A nanobody against a DUF3850 domain from Providencia

The nanobody covered a patch of strands on its target, a DUF3850 domain-containing protein from Providencia, together with the N-terminus and a nearby loop. Valine, leucine, isoleucine and threonine side chains made up much of this surface, with a few charged residues among them.

Target sequence: MAKHLLKIKPEYFEKILRKEKRAEFRHNDRNFLCTDILILQEIKLTCGSRQGGEYTGREITCVITDVTKVNDVYAELAHLPEFVMLSFLVVERRL

Starting nanobody: EVQLVESGGGLVQAGGSLRLSCAASGSISRIVASRWYRQAPGKQRELVASIFFNGRTKYVDSVKGRFTISRDNAENTLYLQMNSLKPEDTAVYYCWDLLLSKDVDDYWGQGTQVTVSS

Predicted starting complex, target first:
Amino acid sequence: MAKHLLKIKPEYFEKILRKEKRAEFRHNDRNFLCTDILILQEIKLTCGSRQGGEYTGREITCVITDVTKVNDVYAELAHLPEFVMLSFLVVERRL
Amino acid sequence: EVQLVESGGGLVQAGGSLRLSCAASGSISRIVASRWYRQAPGKQRELVASIFFNGRTKYVDSVKGRFTISRDNAENTLYLQMNSLKPEDTAVYYCWDLLLSKDVDDYWGQGTQVTVSS
Repeated sequence: MAKHLLKIKPEYFEKILRKEKRAEFRHNDRNFLCTDILILQEIKLTCGSRQGGEYTGREITCVITDVTKVNDVYAELAHLPEFVMLSFLVVERRL
Repeated sequence: EVQLVESGGGLVQAGGSLRLSCAASGSISRIVASRWYRQAPGKQRELVASIFFNGRTKYVDSVKGRFTISRDNAENTLYLQMNSLKPEDTAVYYCWDLLLSKDVDDYWGQGTQVTVSS
């Protein structure tokens, strides 16, 4: 079991809180596995967004229920950097 | 600290059934997910089934339709109902719980032997 800290913008953070959004679309840049933990850390972009953003202090803890690799579904996209759809359940919120 | 204790293993004829139990005791916080794994002699431990805190389940293809994972949340007991058993199901079966408290920790049982004779 691994923990993954991921940044998320406020608008998507709110959609998860409202139970409208139940998955994350991410680069497959690490070994995401079912039952791994996602800690989604809300980050607010500031003026001059190239400099990054500022953490709001809010977090959502999720458990991954499924990992769908885009290349397993659409093999014709194998020439592109691989993305994954991370389906999850919200376990805890720190608002 | 959490302890997981499996029970219900044994010897059974092919085509038979067994029900495994895994009782959790100790300082049990929120159980986020639970799993059954199995390990046959000379093989790597493999996932059999998962159940999440909301009741969603997942199975490996080789046991779909034959095995059912469930949990009694009031008793903190995980079950595996195994039907239509085959000799290839012979293994030591382990339960696994993922708990969330101040941090995320996982716990393993000691295992229970299941032997399916032809």

All structures and changes in binding described here were computed, and none was measured. Residues are numbered sequentially along each chain, without an antibody numbering scheme.

At the start, the binder's CDR1 reached the target's C34, T35, V63 and V91. CDR2 lay across the target's T65 and L89 and their neighbours, while CDR3 extended to its M1, K3, I37 and E92. All mutations were in the binder, and each mutant was built on and compared with the current lead, initially the starting design.

The first mutant was V32→Y + R35→S + F52→Y. In CDR1, V32 had rested on the target's V63 and V91, and R35 had hydrogen-bonded to the target's T35 and the backbone of C34. F52, in CDR2, had lain against the target's C34, T35, V63, T65 and L89. The predicted effect was strongly negative. No reliable pose emerged. Serine is probably too short to replace arginine's bonds, and either tyrosine may have crowded its site, but these effects could not be separated.

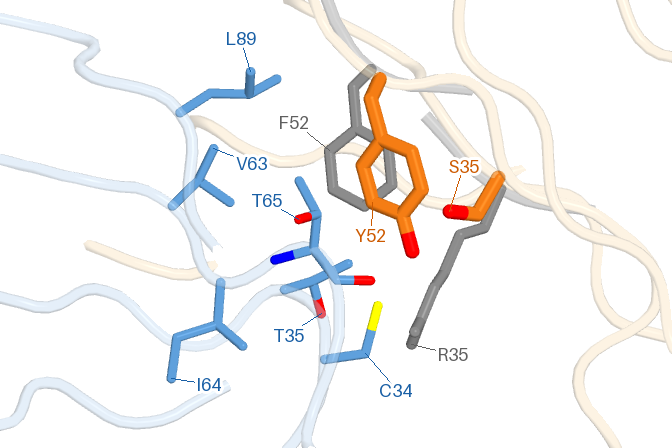
F52→Y and R35→S laid onto the earlier pose near the target's C34, T35, V63, T65 and L89, with old side chains gray, new ones orange and target residues blue. The close-ups each come from a single predicted structure, whose polar contacts are dashed; the description keeps to bonds found in a majority of the models.

V104→I + D105→L changed adjacent CDR3 residues. V104 had touched the target's M1 and I37, whereas D105 had no lasting contact. This mutant was a better predicted binder and became the current lead. I104 kept I37, no longer packed against M1, and formed a backbone hydrogen bond to the target's K3. L105 found no steady partner, and the binder's F53 lost the target's V91. The new backbone bond suggests that the loop sat more favorably, through either mutation or both.

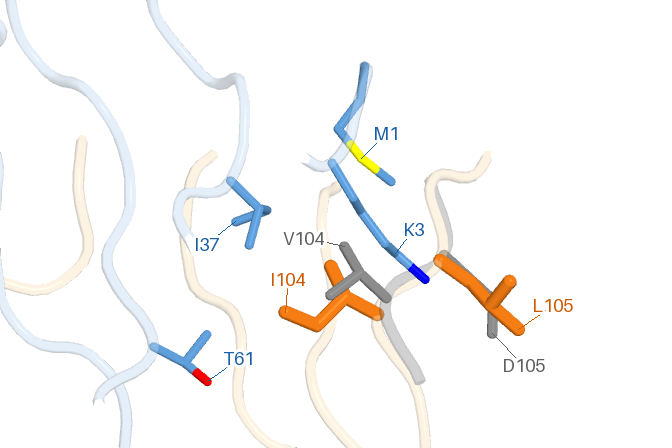
V104→I and D105→L with the target's M1, K3, I37 and T61.

In F52→W + D103→T, the residues replaced were the central phenylalanine and a CDR3 aspartate that formed a salt bridge with the target's K3. The pair was expected to hurt badly. The complex could not be placed with confidence. Tryptophan may have been too bulky for the phenylalanine's site, and threonine could not supply the charge for a salt bridge.

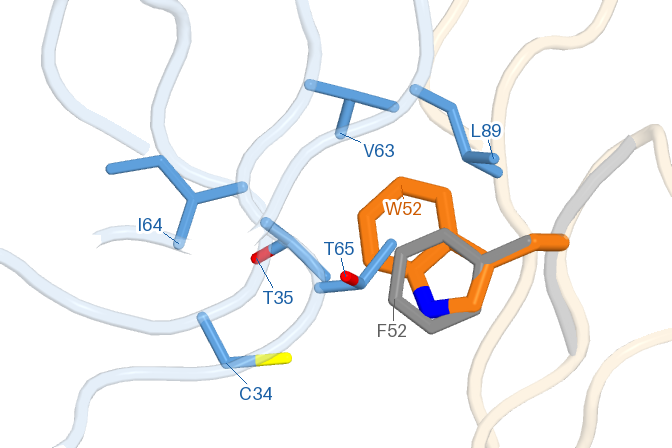
F52→W laid onto the earlier pose among the target's C34, T35, V63, T65 and L89.

Next came R30→M + V32→F + D106→W. In CDR1, R30 had hydrogen-bonded to the backbone of the target's V91, and V32 had packed against V63 and V91. D106, in CDR3, had only grazed the target's M1. The result was a large predicted loss, with no dependable pose. As in the first mutant, a ring at position 32 may not have fitted where valine did, although it again came with other changes.

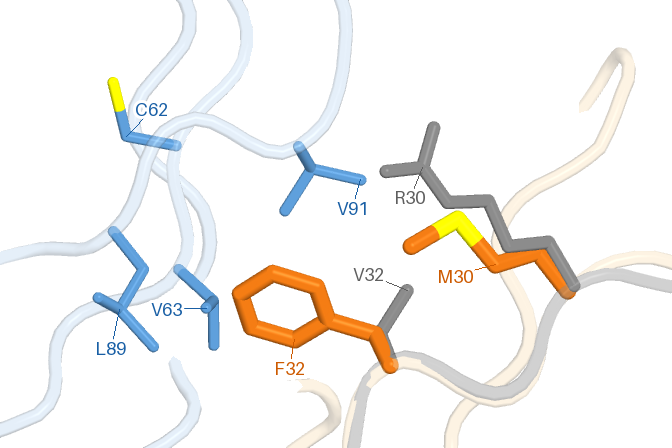
V32→F and R30→M laid onto the earlier pose beside the target's V63, L89 and V91.

R56→L altered a CDR2 arginine that had hydrogen-bonded to the target's T65 at the start but only brushed it in the current lead. The mutation was predicted to be helpful and was carried forward. L56 packed against T65. Threonine offers a methyl group as well as a hydroxyl, so a compact nonpolar partner probably served better than a flexible, charged one making little contact.

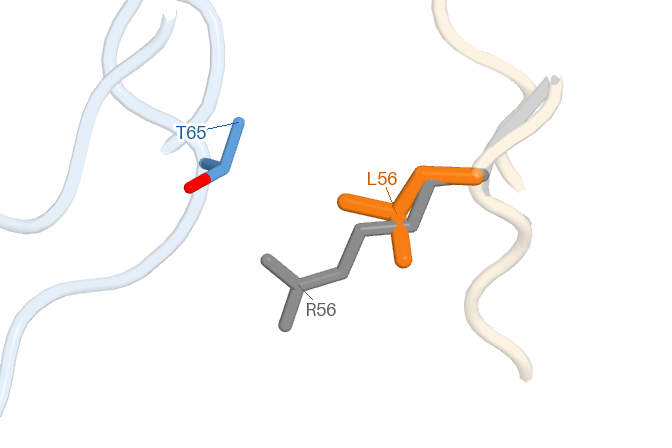
R56→L next to the target's T65.

R30→H + R35→L replaced both CDR1 arginines, the first bonded to the backbone of the target's V91 and the second to its C34 backbone and T35. This was a far poorer predicted binder, for which no convincing pose was found. Leucine has no side-chain hydrogen-bond donor, so lost bonds at binder position 35 are a plausible cause, though the histidine may have contributed.

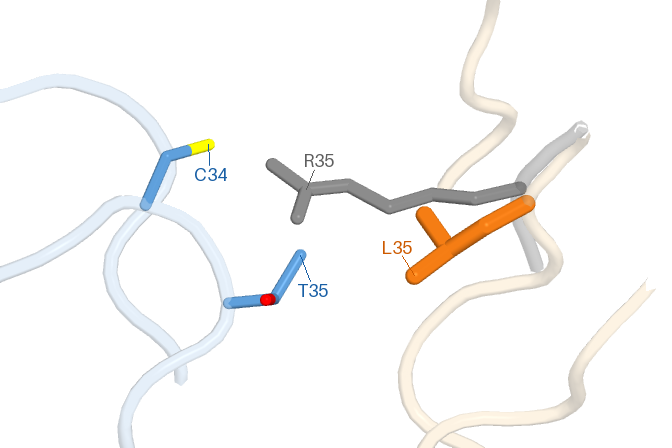
R35→L laid onto the earlier pose by the target's C34 and T35.

N54→R lengthened a CDR2 residue that lay against the target's L89. Its predicted effect was negative. R54 still touched L89, and the binder's R30, F53 and L100 gained packing on the target's V91. However, the binder's R35 lost its hydrogen bonds to C34 and T35, and I104 lost its bond to K3. The larger side chain seems to have nudged the binder toward V91 at the expense of polar contacts elsewhere.

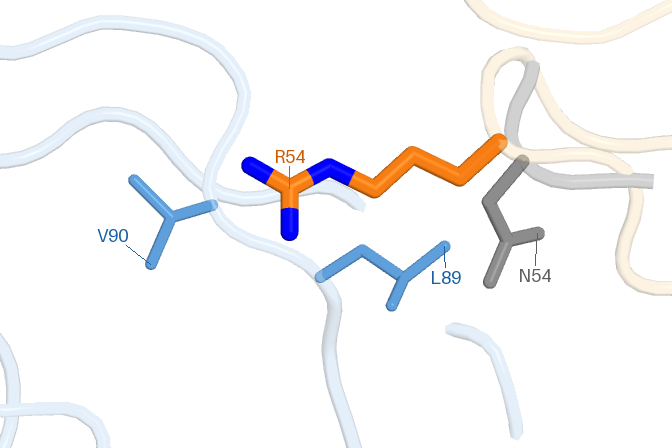
N54→R near the target's L89 and V90.

R30→F + K58→R + L98→V touched all three loops. R30 had bonded to the target's V91 backbone, K58 in CDR2 had bonded to the T65 backbone and paired with D66, and L98 in CDR3 had rested on M1. Together they were expected to hurt greatly, and the pose became uncertain. Arginine preserves lysine's charge but not its geometry, which may have mattered, but no single mutation could be blamed.

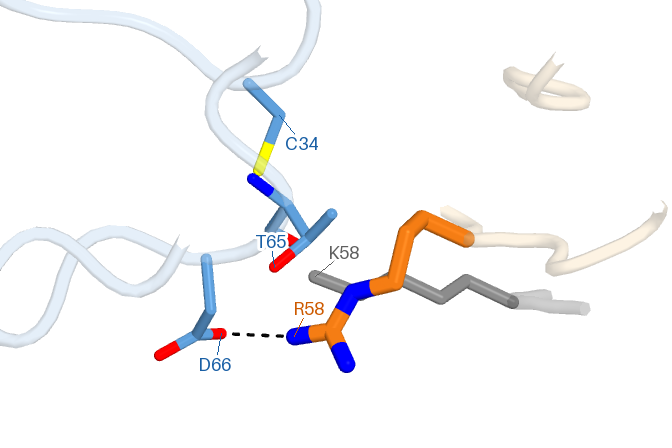
K58→R with the target's C34, T65 and D66.

R30→K + L99→I + L100→N again changed the arginine bonded to the target's V91. In CDR3, L99 had no stable contact, and L100 had leaned on the target's E92. The predicted effect was positive, making this mutant the current lead. K30 scarcely reached V91 and I99 stayed out of contact, but N100 hydrogen-bonded to E92. The binder's L98 also picked up the target's I37, and D106 settled against M1. An amide plausibly suits a glutamate better than leucine does, though its share of the gain was not isolated. The arginine's backbone bond was evidently dispensable in this combination.

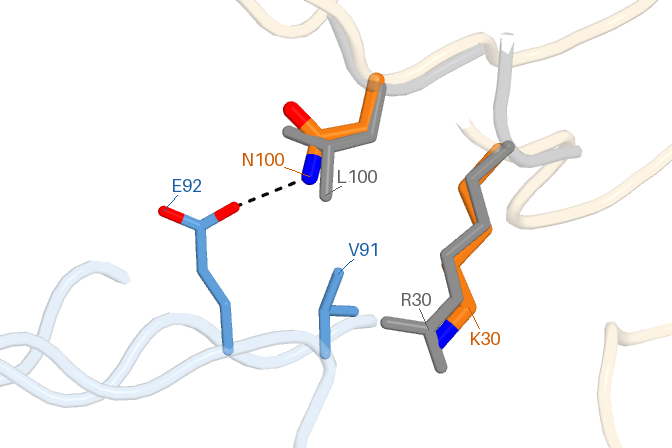
L100→N and R30→K beside the target's V91 and E92.

D103→N neutralized the aspartate paired with the target's K3. It was predicted to be harmless but no better, so the current lead stayed. N103 made only glancing contact with K3. The salt bridge apparently contributed little, as often happens when water competes for both charges. This hints that tryptophan was the greater problem in F52→W + D103→T, although threonine was never tested alone.

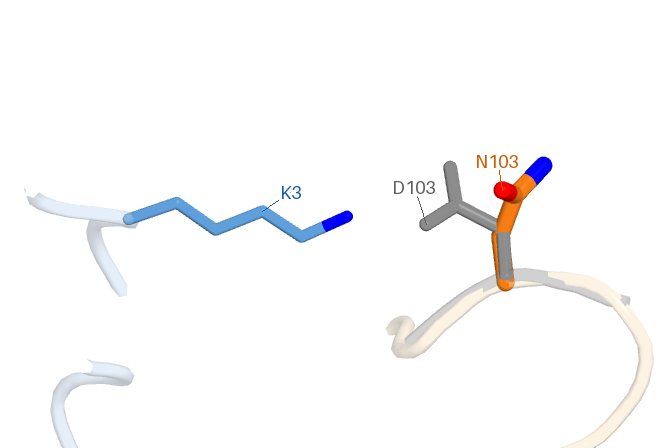
D103→N next to the target's K3.

F53→Y + L98→F enlarged a CDR2 residue lying on the target's L89 and a CDR3 residue lying on its M1 and I37. A large predicted loss followed, and no trustworthy pose was obtained. A hydroxyl near L89 or a rigid ring near I37 could each have disturbed the fit.

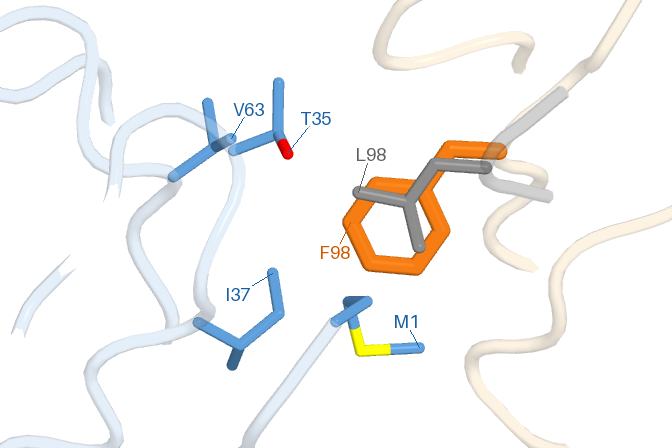
L98→F among the target's M1, T35, I37 and V63.

In K30→Y + R35→D, the lysine had hardly touched the target's V91, while the arginine had packed against the target's T35 and bonded to it and to C34. The mutant was a much poorer predicted binder, without a well-defined pose. Aspartate, like serine and leucine, lacks arginine's reach and its array of donors. That common feature implicates binder position 35, though it was never changed alone.

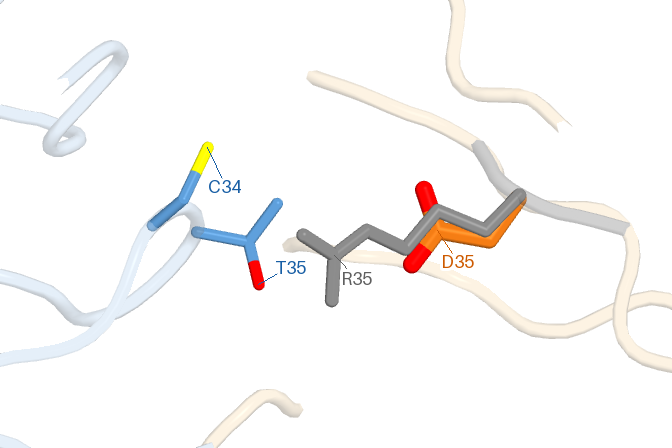
R35→D laid onto the earlier pose by the target's C34 and T35.

W96→D + L98→F + D106→V lay within CDR3. W96 had packed against the target's T35, L98 against M1 and I37, and D106 against M1. The combination was predicted to be very harmful. F98 and V106 retained their predecessors' contacts, and N100 gained packing on the target's V91, but D96 had no steady partner. Losing the tryptophan's broad surface against T35 was the most visible explanation, without clearing the other mutations.

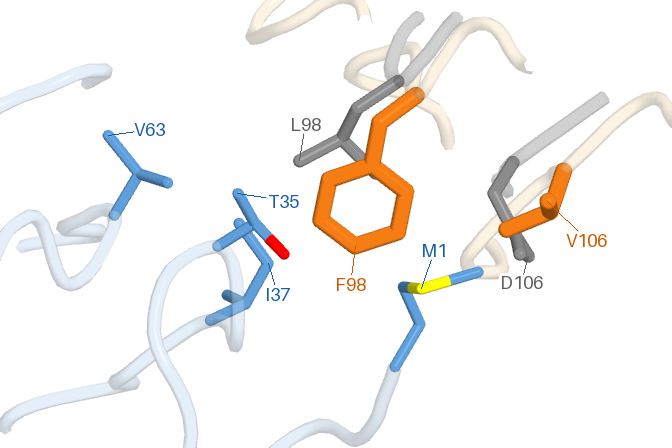
L98→F and D106→V with the target's M1, T35, I37 and V63.

I104→K + L105→M + D106→V rewrote a short stretch of CDR3. I104 had engaged the target's K3 and I37, L105 had skimmed M1, and D106 had packed on M1. The predicted effect was strongly negative. K104 lost both contacts, while M105 reached M1, K3 and I37, and V106 stayed on M1. The binder's K30 gained a bond to the V91 backbone, but its R35 lost the bond to T35, F52 lost C34, and D103 lost its salt bridge. A lysine close to the target's K3 and nonpolar I37 may have forced the loop to rearrange.

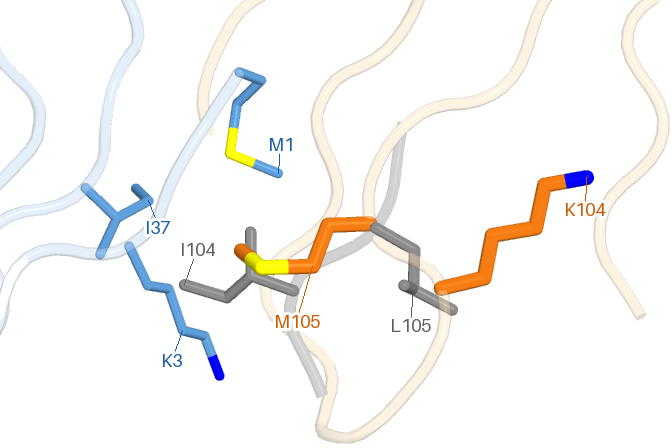
I104→K and L105→M near the target's M1, K3 and I37, with the old binder laid onto the new pose.

F53→S + I104→V + L105→D shrank the ring on the target's L89 and restored the starting residues where I104 held K3 and I37 and L105 grazed M1. This was expected to hurt. S53 almost lost L89, whereas V104 kept both contacts and D105 still grazed M1. The binder's F52 lost the target's C34, and N100 gained V91. Reduced cover of L89 probably contributed, alongside the reversal of an earlier favorable pair. The backbone bond to K3 clearly did not require isoleucine.

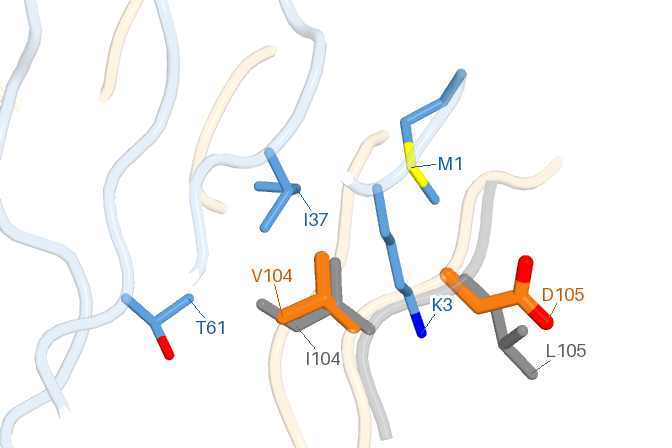
I104→V and L105→D with the target's M1, K3, I37 and T61.

F52→V + K58→V + I104→T replaced the central ring, the lysine bound to the target's T65 and D66, and the isoleucine at K3 and I37. It gave a large predicted loss. The binder shifted, with V52 touching only V63, V58 moving to C34, and T104 keeping the K3 bond but losing I37. The binder's R35 gained a bond to the T35 backbone and a salt bridge to the target's D36, and its S50 met T35, but W96, L98 and D103 lost contacts with T35, M1 and K3, respectively. The smaller side chains probably could not hold the original arrangement.

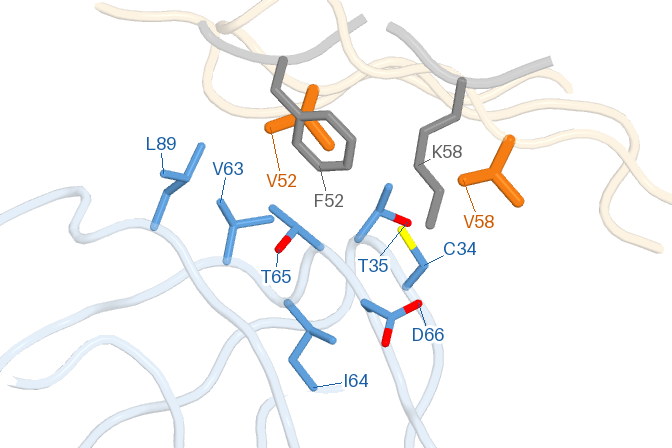
F52→V and K58→V among the target's C34, T35, V63, T65, D66 and L89.

F52→I changed only the phenylalanine that spanned the target's C34, T35, V63, T65 and L89. The mutant was a far poorer predicted binder. I52 retained just T35 and T65. The binder's R35 and W96 lost their packing on the target's T35, and K58 lost its bond to the T65 backbone. New contacts from the binder's A33 to T35, R35 to D36 and K58 to C34 did not compensate. Since tyrosine, tryptophan and valine had also appeared only in much poorer mutants, the site probably favored phenylalanine's particular size and flat, nonpolar shape.

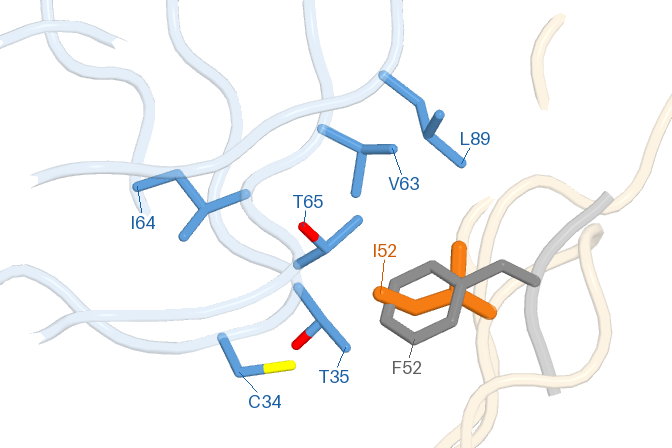
F52→I among the target's C34, T35, V63, T65 and L89.

The best design overall carried R30→K + R56→L + L99→I + L100→N + V104→I + D105→L. It was a far better predicted binder than the start, and its interface was modelled with confidence.

Final nanobody: EVQLVESGGGLVQAGGSLRLSCAASGSISKIVASRWYRQAPGKQRELVASIFFNGLTKYVDSVKGRFTISRDNAENTLYLQMNSLKPEDTAVYYCWDLINSKDILDYWGQGTQVTVSS

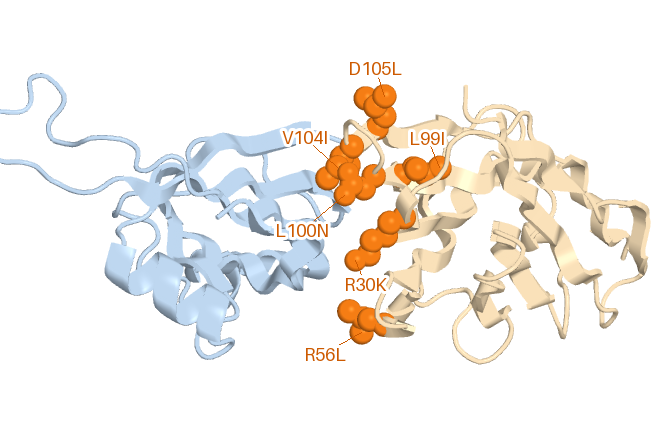
The final complex, with the target pale blue, the binder pale orange and side chains that differ from the start as orange spheres.

Against this target, the predictions favored a core built on the binder's F52, spread between the target's C34 and L89, with R35 donating hydrogen bonds to the target's C34 and T35. The evidence was most direct for F52. Combined mutations also supported keeping a small nonpolar V32 against the target's V63 and V91, F53 on L89, W96 on T35, L98 on M1 and I37, and K58 at T65 and D66.

Around that core, the predictions favored leucine at binder position 56 against the target's T65, a hydrogen-bond donor at 100 for E92, and a branched nonpolar residue at 104 against I37, with its backbone bonded to K3. The charge at binder position 103 appeared optional, as did the arginine at 30. The predictions argued against replacing F52 or R35, lengthening N54 to arginine and, less certainly, placing aromatic rings at 30, 32 or 98 or a charge at 96 or 104. New contacts did not bring a predicted gain when the core's own contacts were given up to make them.